User: One face of the flagellar protein FliT from Bacillaceae is mostly helical, with a short proline-containing loop beside the helices, and a nanobody covers it.
Target sequence: MSAVEDYYQTTVELIKLLENEQSNDRDGKIAGVEELLEKREGFMQGMKPPFSQEDQERGKQLVELEKKLARLLAVEKESIKRDIQTLQKKKQSQTKYHNPYDSLPTADGVFYDKRN
Starting nanobody sequence: QVQLQESGGGLVQAGGSLRLSCAASGSIDSINYYGWYRQAPGKEREQVAGIDSDGDTYYADSVKGRFTISRDNDTVYLQMNSLKPEDTAVYYCAAISLTKGPGVTFTSYWGQGTQVTVSS

Co-folded model of the target and the binder:
Amino acid sequence: MSAVEDYYQTTVELIKLLENEQSNDRDGKIAGVEELLEKREGFMQGMKPPFSQEDQERGKQLVELEKKLARLLAVEKESIKRDIQTLQKKKQSQTKYHNPYDSLPTADGVFYDKRN
Amino acid sequence: QVQLQESGGGLVQAGGSLRLSCAASGSIDSINYYGWYRQAPGKEREQVAGIDSDGDTYYADSVKGRFTISRDNDTVYLQMNSLKPEDTAVYYCAAISLTKGPGVTFTSYWGQGTQVTVSS
């Protein structure tokens, strides 16, 4: 199976995970998304010539999948941002309130890291 | 947008030679790979040769030693020597743009094809 095919399949799987509307397990969903994004990055790094006709067909299909994935990731990022803001209001004056996201000063690379 | 225009096909006797050309124009700075592919009647299209932006070349086993791919700026060539009737096919030039970033942009461009006919 080529790196192009593996990247394609991982992208489809990631879209399916993000489209799952019901989950009270936000941390589990985020962990799954992080794992798939890491796998996808690895397959991307392995993409190199030569390219088969099958690779080219998959590349054509990726155009719309990449657009869809980007939209779904943006929506998920905003949902997380709103939840963090709500939790901060509920803490009132309690310092060191431990939600799963407070320990990561810049580790938001899961969903919105623009620095590479 | 990338446009590819093939030329140089034709009729040749077995053992003869032909040189195919593929002129690329448009947004070619992002092209990572040029390839020659061929399709005989009733068969699937197959890769024949390729050349990447580093100048590394790739060949199908059926043509090694007989065919040579080369590139001069925006033109890609396929020198075909010692031609056999089995080489008869429509030959296509393809260009592939692969950009890696937050996601992948993988785009293929194809020429219209040029007929190569090798008579016994």
How does the nanobody sit there?

Expert: Numbering each chain sequentially as shown, the target's loop offers M47, P49, P50 and F51, and its helices offer Y7, R40, M44, Q53, D55, Q56, G59 and E66. The binder's Y33 and Y58 lie against the prolines, F106 against F51 and its helical neighbors, and V104 between Y7, M44 and M47. K100 hydrogen-bonds to the backbone of M44 and M47. Everything here, structures and verdicts alike, is computed: each judgment of binding comes from a predicted interface score, not a measurement.

User: Take that design as the template. Is predicted binding enhanced by Y to D at position 58, in CDR2?

Expert: Yes, predicted binding is enhanced, by a large margin, so D58 enters the template. The tyrosine packs on the target's P49 and P50; the aspartate keeps only P50, while the binder's Q47 gains contact with P50. Exchanging an aromatic ring for a small acid trims the contact, so these contacts don't explain the size of the gain.

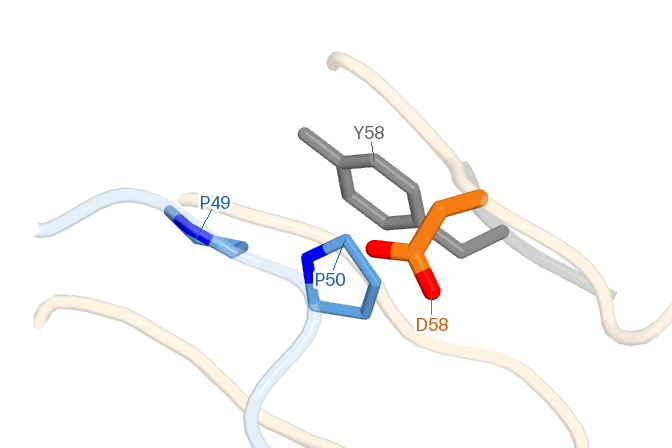
Y to D at position 58, with the old side chain in gray, the new one in orange and the target's P49 and P50 in blue. Here and below, any dashes link polar atoms that lie close in one sampled model; the description keeps to bonds found in a majority of the models.

User: If we make D to W at position 58, G to M at position 101 and F to I at position 106 together, do we lose predicted affinity?

Expert: Yes, predicted affinity falls sharply, and the template stays. In it, D58 touches P50, G101 in CDR3 grazes M44, and F106 packs on F51, Q56 and G59. The mutant's placement is too uncertain for its new contacts to be read. Losing the aromatic ring at 106 may hurt beside F51, but three changes arrive together and none can be singled out.

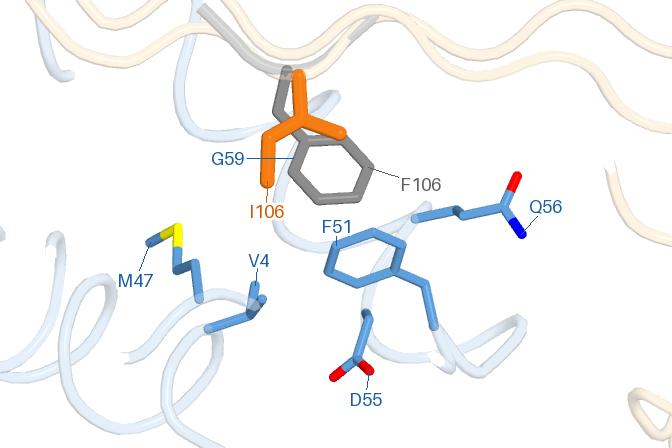
F to I at position 106, laid onto the earlier pose, near the target's M47, F51, Q56 and G59.

User: Verdict on I to V at position 96, in CDR3?

Expert: Detrimental, and strongly so in the prediction; I96 stays. The isoleucine packs on the target's F51 and Q56, and the mutant yields no placement reliable enough to compare. Valine is slightly smaller and equally apolar, so lost bulk may contribute, but so modest a change doesn't readily account for so large a drop.

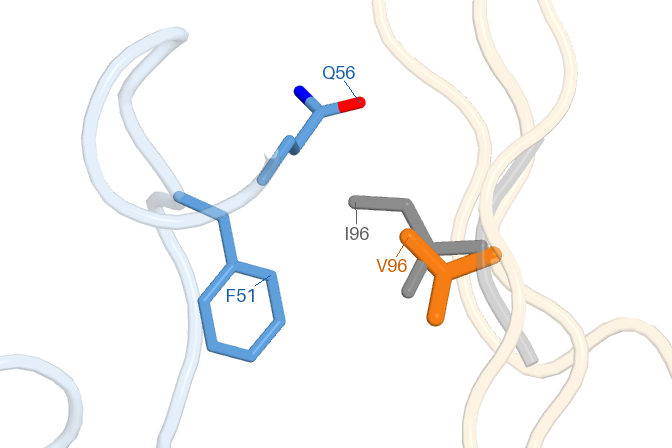
I to V at position 96, laid onto the earlier pose, beside the target's F51 and Q56.

User: Suppose someone swapped in D to S at position 29, D to Y at position 58 and F to W at position 106. Would that be an upgrade for predicted binding?

Expert: Yes, a plain upgrade in the prediction, and all three changes carry forward. Residue 29, in CDR1, has no lasting target contact before or after. Y58 regains P49 and keeps P50. W106 still covers F51 and G59, gives up Q56, and adds V4 and D55. Tryptophan's larger aromatic surface plausibly helps among these residues, though the gain belongs to the trio until a variant separates them.

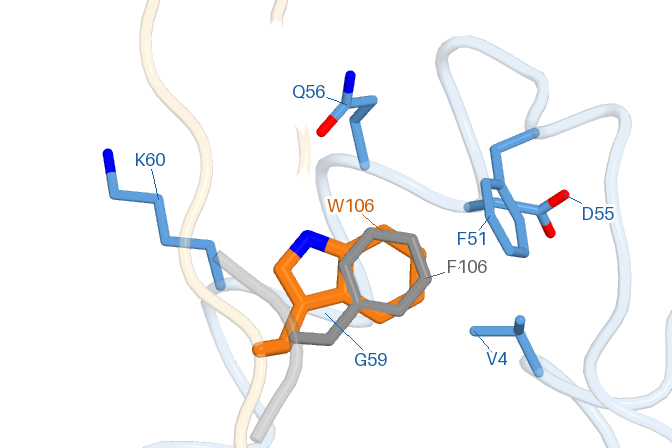
F to W at position 106, with the target's V4, F51, D55, Q56 and G59.

User: Does the combination of D to R at position 52, G to A at position 101 and G to S at position 103 leave predicted binding unchanged?

Expert: No, predicted binding goes down, and by a lot, so the template is kept. There, D52 in CDR2 packs on P49, while the two CDR3 glycines lie close to the helices: G101 skims M44, and G103 skims Y7, R40, M44 and E66. The mutant's own contacts can't be trusted. Added side chains may crowd the glycine sites, but the reversed charge at 52 comes in the same mutant, so the blame stays shared.

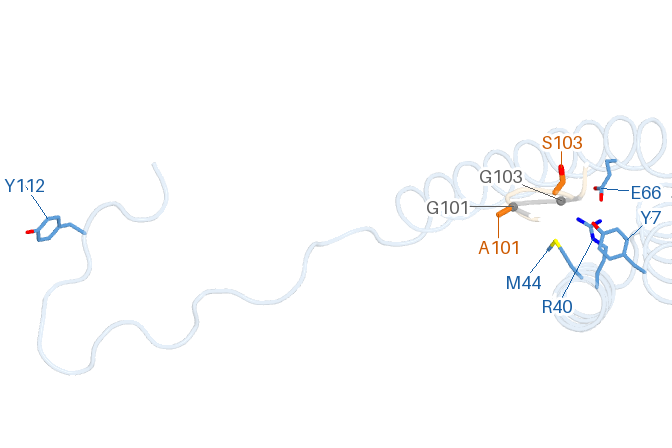
G to A at position 101 and G to S at position 103, near the target's Y7, R40, M44 and E66.

User: Is the V to I mutant at position 104 predicted to be a stronger binder than the template?

Expert: No, the two are predicted to be about equivalent, and V104 stays. Both residues pack on the target's Y7, M44 and M47, and both keep backbone hydrogen bonds to Y7 and E66. Isoleucine also reaches L62 and E66, while the binder's L98 loses F51. The extra apolar contact and that loss may roughly cancel.

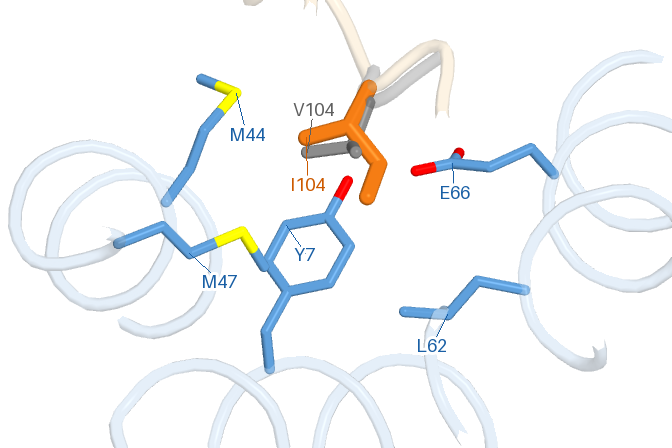
V to I at position 104, among the target's Y7, M44, M47, L62 and E66.

User: Is predicted binding enhanced by I to V at position 96 combined with P to L at position 102?

Expert: Yes, predicted binding is plainly enhanced, and both changes join the template. V96 keeps F51 but drops Q56. At 102, in CDR3, the backbone hydrogen bond to the target's R40 survives the switch. Elsewhere, Y33 and Q47 gain hydrogen bonds to the backbone of F51, and R45 gains one to Q53. This polar network may underlie the gain. The same valine looked harmful earlier, without L102 and with F106 in place of W106, so its effect seems to depend on context.

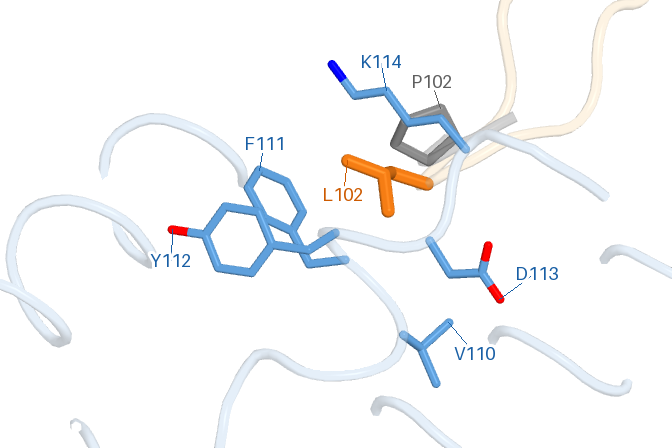
P to L at position 102, with the target's V110, F111, Y112, D113 and K114 drawn nearby.

User: If we make G to L at position 101, L to H at position 102 and S to T at position 108, do we lose predicted affinity?

Expert: Yes, predicted affinity falls, though not drastically, and the template stands. L101 no longer skims E41 and M44 as the glycine does, and H102 loses the backbone hydrogen bond to R40. T108 keeps its hydrogen bond to Q56 and packs there too, and W106 adds another bond to Q56. Against that, R45 and Q47 lose their hydrogen bonds to Q53 and the F51 backbone. The lost polar contacts may outweigh the new ones, but the three changes can't be separated.

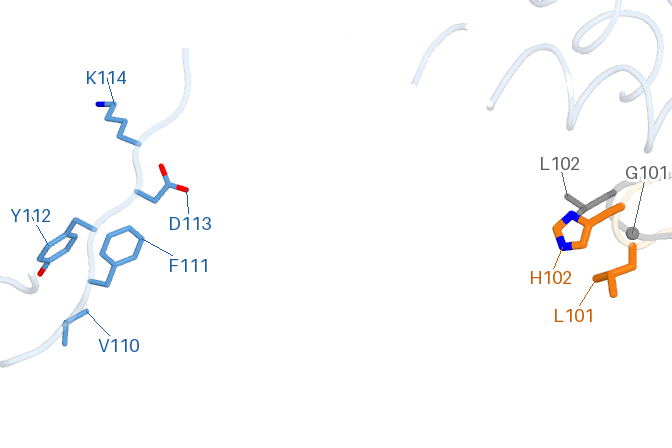
G to L at position 101 and L to H at position 102, with the target's V110, F111, Y112, D113 and K114.

User: Verdict on Y to F at position 33, in CDR1?

Expert: Neutral, by prediction, so Y33 remains. Phenylalanine packs on P49, P50 and F51 just as tyrosine does. Without the hydroxyl, the hydrogen bond to the backbone of F51 disappears. The even result suggests that the aromatic packing matters more here than that bond.

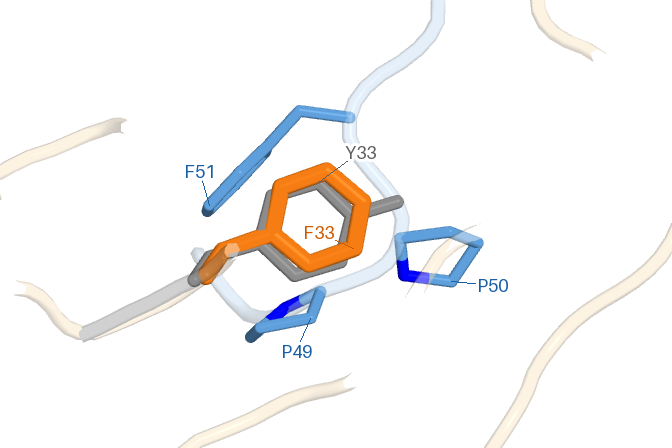
Y to F at position 33, against the target's P49, P50 and F51.

User: Suppose someone swapped in D to F at position 52 and L to R at position 102. Would that be an upgrade for predicted binding?

Expert: No, a large downgrade in the prediction, and neither change is kept. In the template, D52 packs on P49 and L102 makes its backbone hydrogen bond to R40; the mutant offers no dependable contacts to set against these. Placing an arginine near the target's own R40 may bring like charges together, but D52 changes too, so the cause stays open.

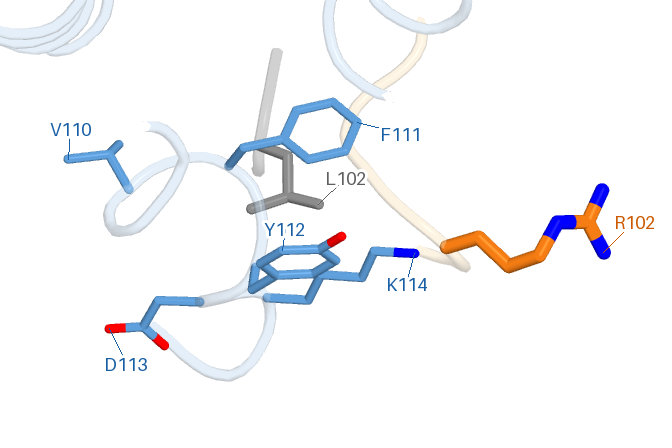
L to R at position 102, laid onto the earlier pose, with the target's V110, F111, Y112, D113 and K114.

User: Does pairing L to I at position 102 with V to I at position 104 leave predicted binding unchanged?

Expert: Yes, about unchanged in the prediction, and the template keeps L102 and V104. I102 loses the backbone hydrogen bond to R40 and only brushes R40, E41 and M44. I104 retains everything the valine does with Y7, M44, M47 and E66, and the binder's Y37 adds contact with Q53. Similar size and apolar character at both sites may explain the tie.

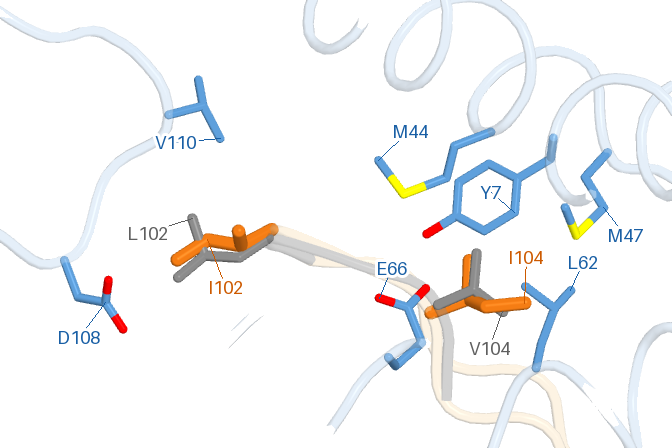
L to I at position 102 and V to I at position 104, near the target's Y7, M44, M47, L62 and E66.

User: Is the W to D mutant at position 106 predicted to be a stronger binder than the template?

Expert: No, it is predicted to be far weaker, and W106 stays. The tryptophan packs on V4, F51, D55, Q56 and G59; with aspartate, the modelled complex is too unsure to show what replaces that. A small, charged group is a poor substitute for a broad aromatic one beside V4 and F51, and it may also be repelled by the target's D55.

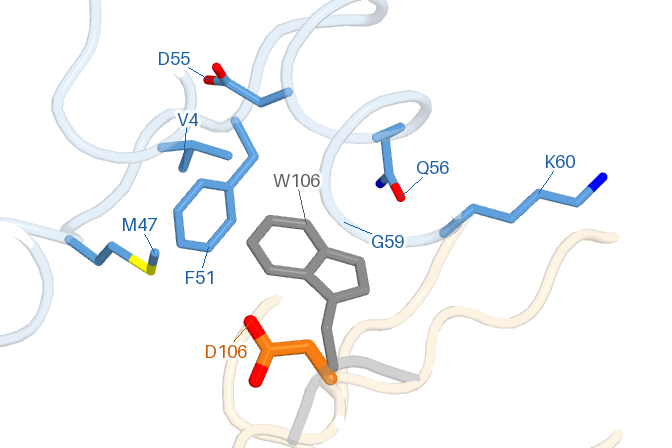
W to D at position 106, laid onto the earlier pose, near the target's V4, F51, D55, Q56 and G59.

User: Is predicted binding enhanced by L to F at position 102 with V to F at position 104?

Expert: No, it is strongly diminished in the prediction, and the template holds. F102 loses contact with R40. F104 packs more widely, adding L62 and E66 to Y7, M44 and M47, yet loses the backbone hydrogen bonds to Y7 and E66. K100 also loses its bond to the M44 backbone, and R45 its bond to Q53. Phenylalanine's bulk may disturb this stretch of CDR3, though the pair can't be split.

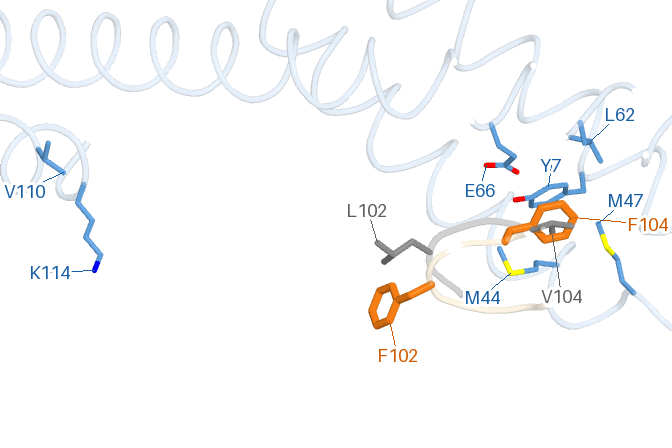
L to F at position 102 and V to F at position 104, near the target's Y7, M44, M47, L62 and E66.

User: If we make W to F at position 106, do we lose predicted affinity?

Expert: Yes, predicted affinity falls, by a plain margin, and W106 is retained. Phenylalanine still packs on F51, D55, Q56 and G59 but no longer reaches V4. Y33 and R45 also lose hydrogen bonds, to the F51 backbone and to Q53, while V96 and S108 gain packing on Q56. As the only change, this supports tryptophan's larger aromatic surface as an advantage here.

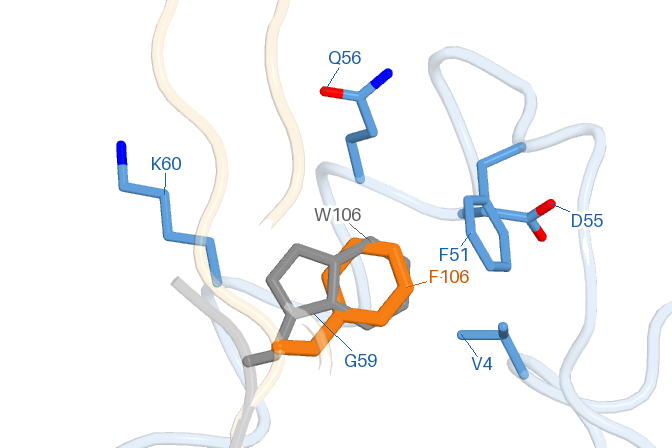
W to F at position 106, with the target's V4, F51, D55, Q56 and G59.

User: Verdict on Y to L at position 58 with L to I at position 98?

Expert: Detrimental, with a large predicted loss, so both original residues stay. L58 keeps P50 but loses P49; I98, in CDR3, keeps F51 but loses M47. R45 loses all its contact with Q53, and Q47 its hydrogen bond to the F51 backbone. Reduced contact at both sites may contribute, in proportions this pair can't reveal.

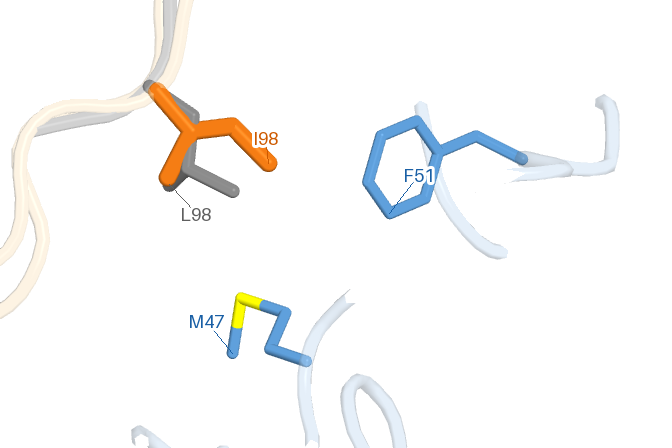
L to I at position 98, beside the target's M47 and F51.

User: Suppose someone swapped in D to G at position 52, V to Y at position 104 and S to G at position 108. Would that be an upgrade for predicted binding?

Expert: No, a large downgrade in the prediction, and the template is unchanged. It has D52 on P49, V104 among Y7, M44 and M47, and S108 hydrogen-bonded to Q56. No firm placement emerges for the mutant. Glycine removes the side chains at 52 and 108 while tyrosine adds bulk at 104; any of these may hurt, and nothing separates them.

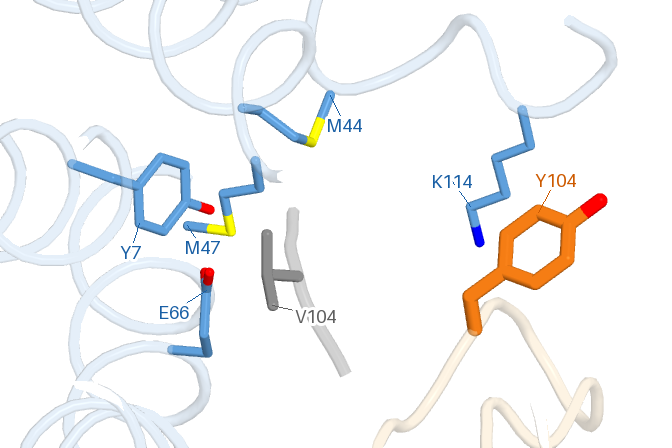
V to Y at position 104, laid onto the earlier pose, near the target's Y7, M44, M47 and E66.

User: Does Y to K at position 58 leave predicted binding unchanged?

Expert: No, predicted binding goes down, by a plain margin, and Y58 stays. Lysine keeps P50 but loses P49, and the binder's L98 loses F51. Losing the aromatic ring may matter, but aspartate, also without one, was predicted to beat tyrosine in the starting design. Ring loss therefore can't be the whole story.

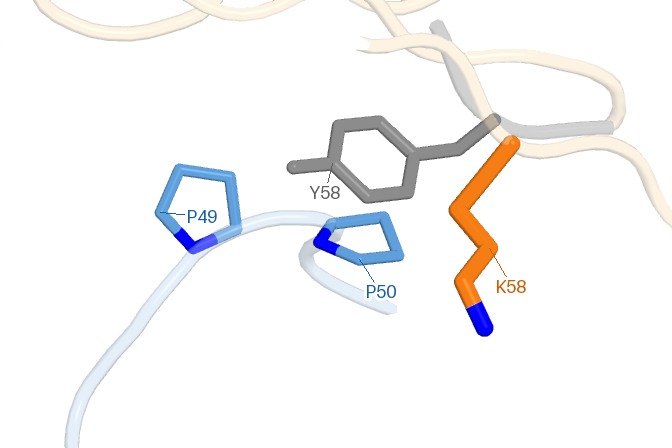
Y to K at position 58, against the target's P49 and P50.

User: Which design is the overall best, then?

Expert: The template as it now stands, predicted to bind far better than the start. It carries D to S at position 29, I to V at 96, P to L at 102 and F to W at 106, with Y58 back as it began.
Final nanobody sequence: QVQLQESGGGLVQAGGSLRLSCAASGSISSINYYGWYRQAPGKEREQVAGIDSDGDTYYADSVKGRFTISRDNDTVYLQMNSLKPEDTAVYYCAAVSLTKGLGVTWTSYWGQGTQVTVSS

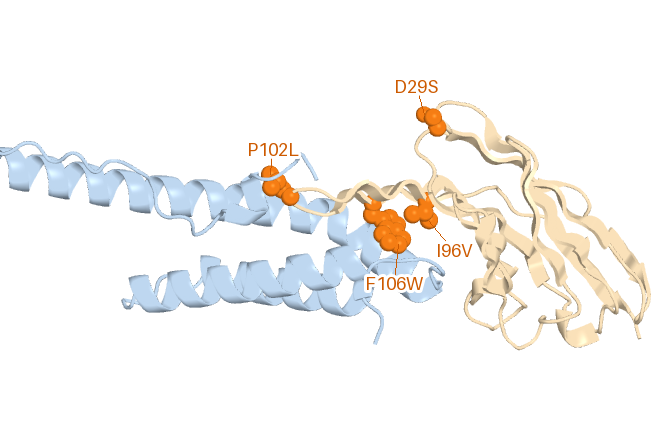
The whole final complex, with the target in pale blue, the binder in pale orange and the side chains that differ from the start as orange spheres.

User: So what does this target want from a binder?

Expert: The predictions favor a large aromatic at 106, over V4, F51, D55, Q56 and G59. Tryptophan beats phenylalanine there, and aspartate does badly. At 33, an aromatic against P49, P50 and F51 suffices, with or without the hydroxyl.

At 104, they favor a compact, branched apolar residue among Y7, M44 and M47: valine and isoleucine rank alike, while phenylalanine and tyrosine appear only in losing combinations. At 102, leucine or isoleucine is tolerated near R40; histidine, arginine and phenylalanine also appear only in losing combinations.

Position 58 depends on context: tyrosine serves the final design, aspartate helped the starting one, and lysine is worse. Position 96 is similar, with valine acceptable in the final setting but not in an earlier one.

It seems prudent to keep D52 on P49, G101 and G103 near the helices, L98 by M47 and F51, and S108 on Q56. Every mutant changing them is predicted to lose, though always alongside other changes. K100, which holds the backbone of M44 and M47, is never varied, so its importance is only suggested by its contacts.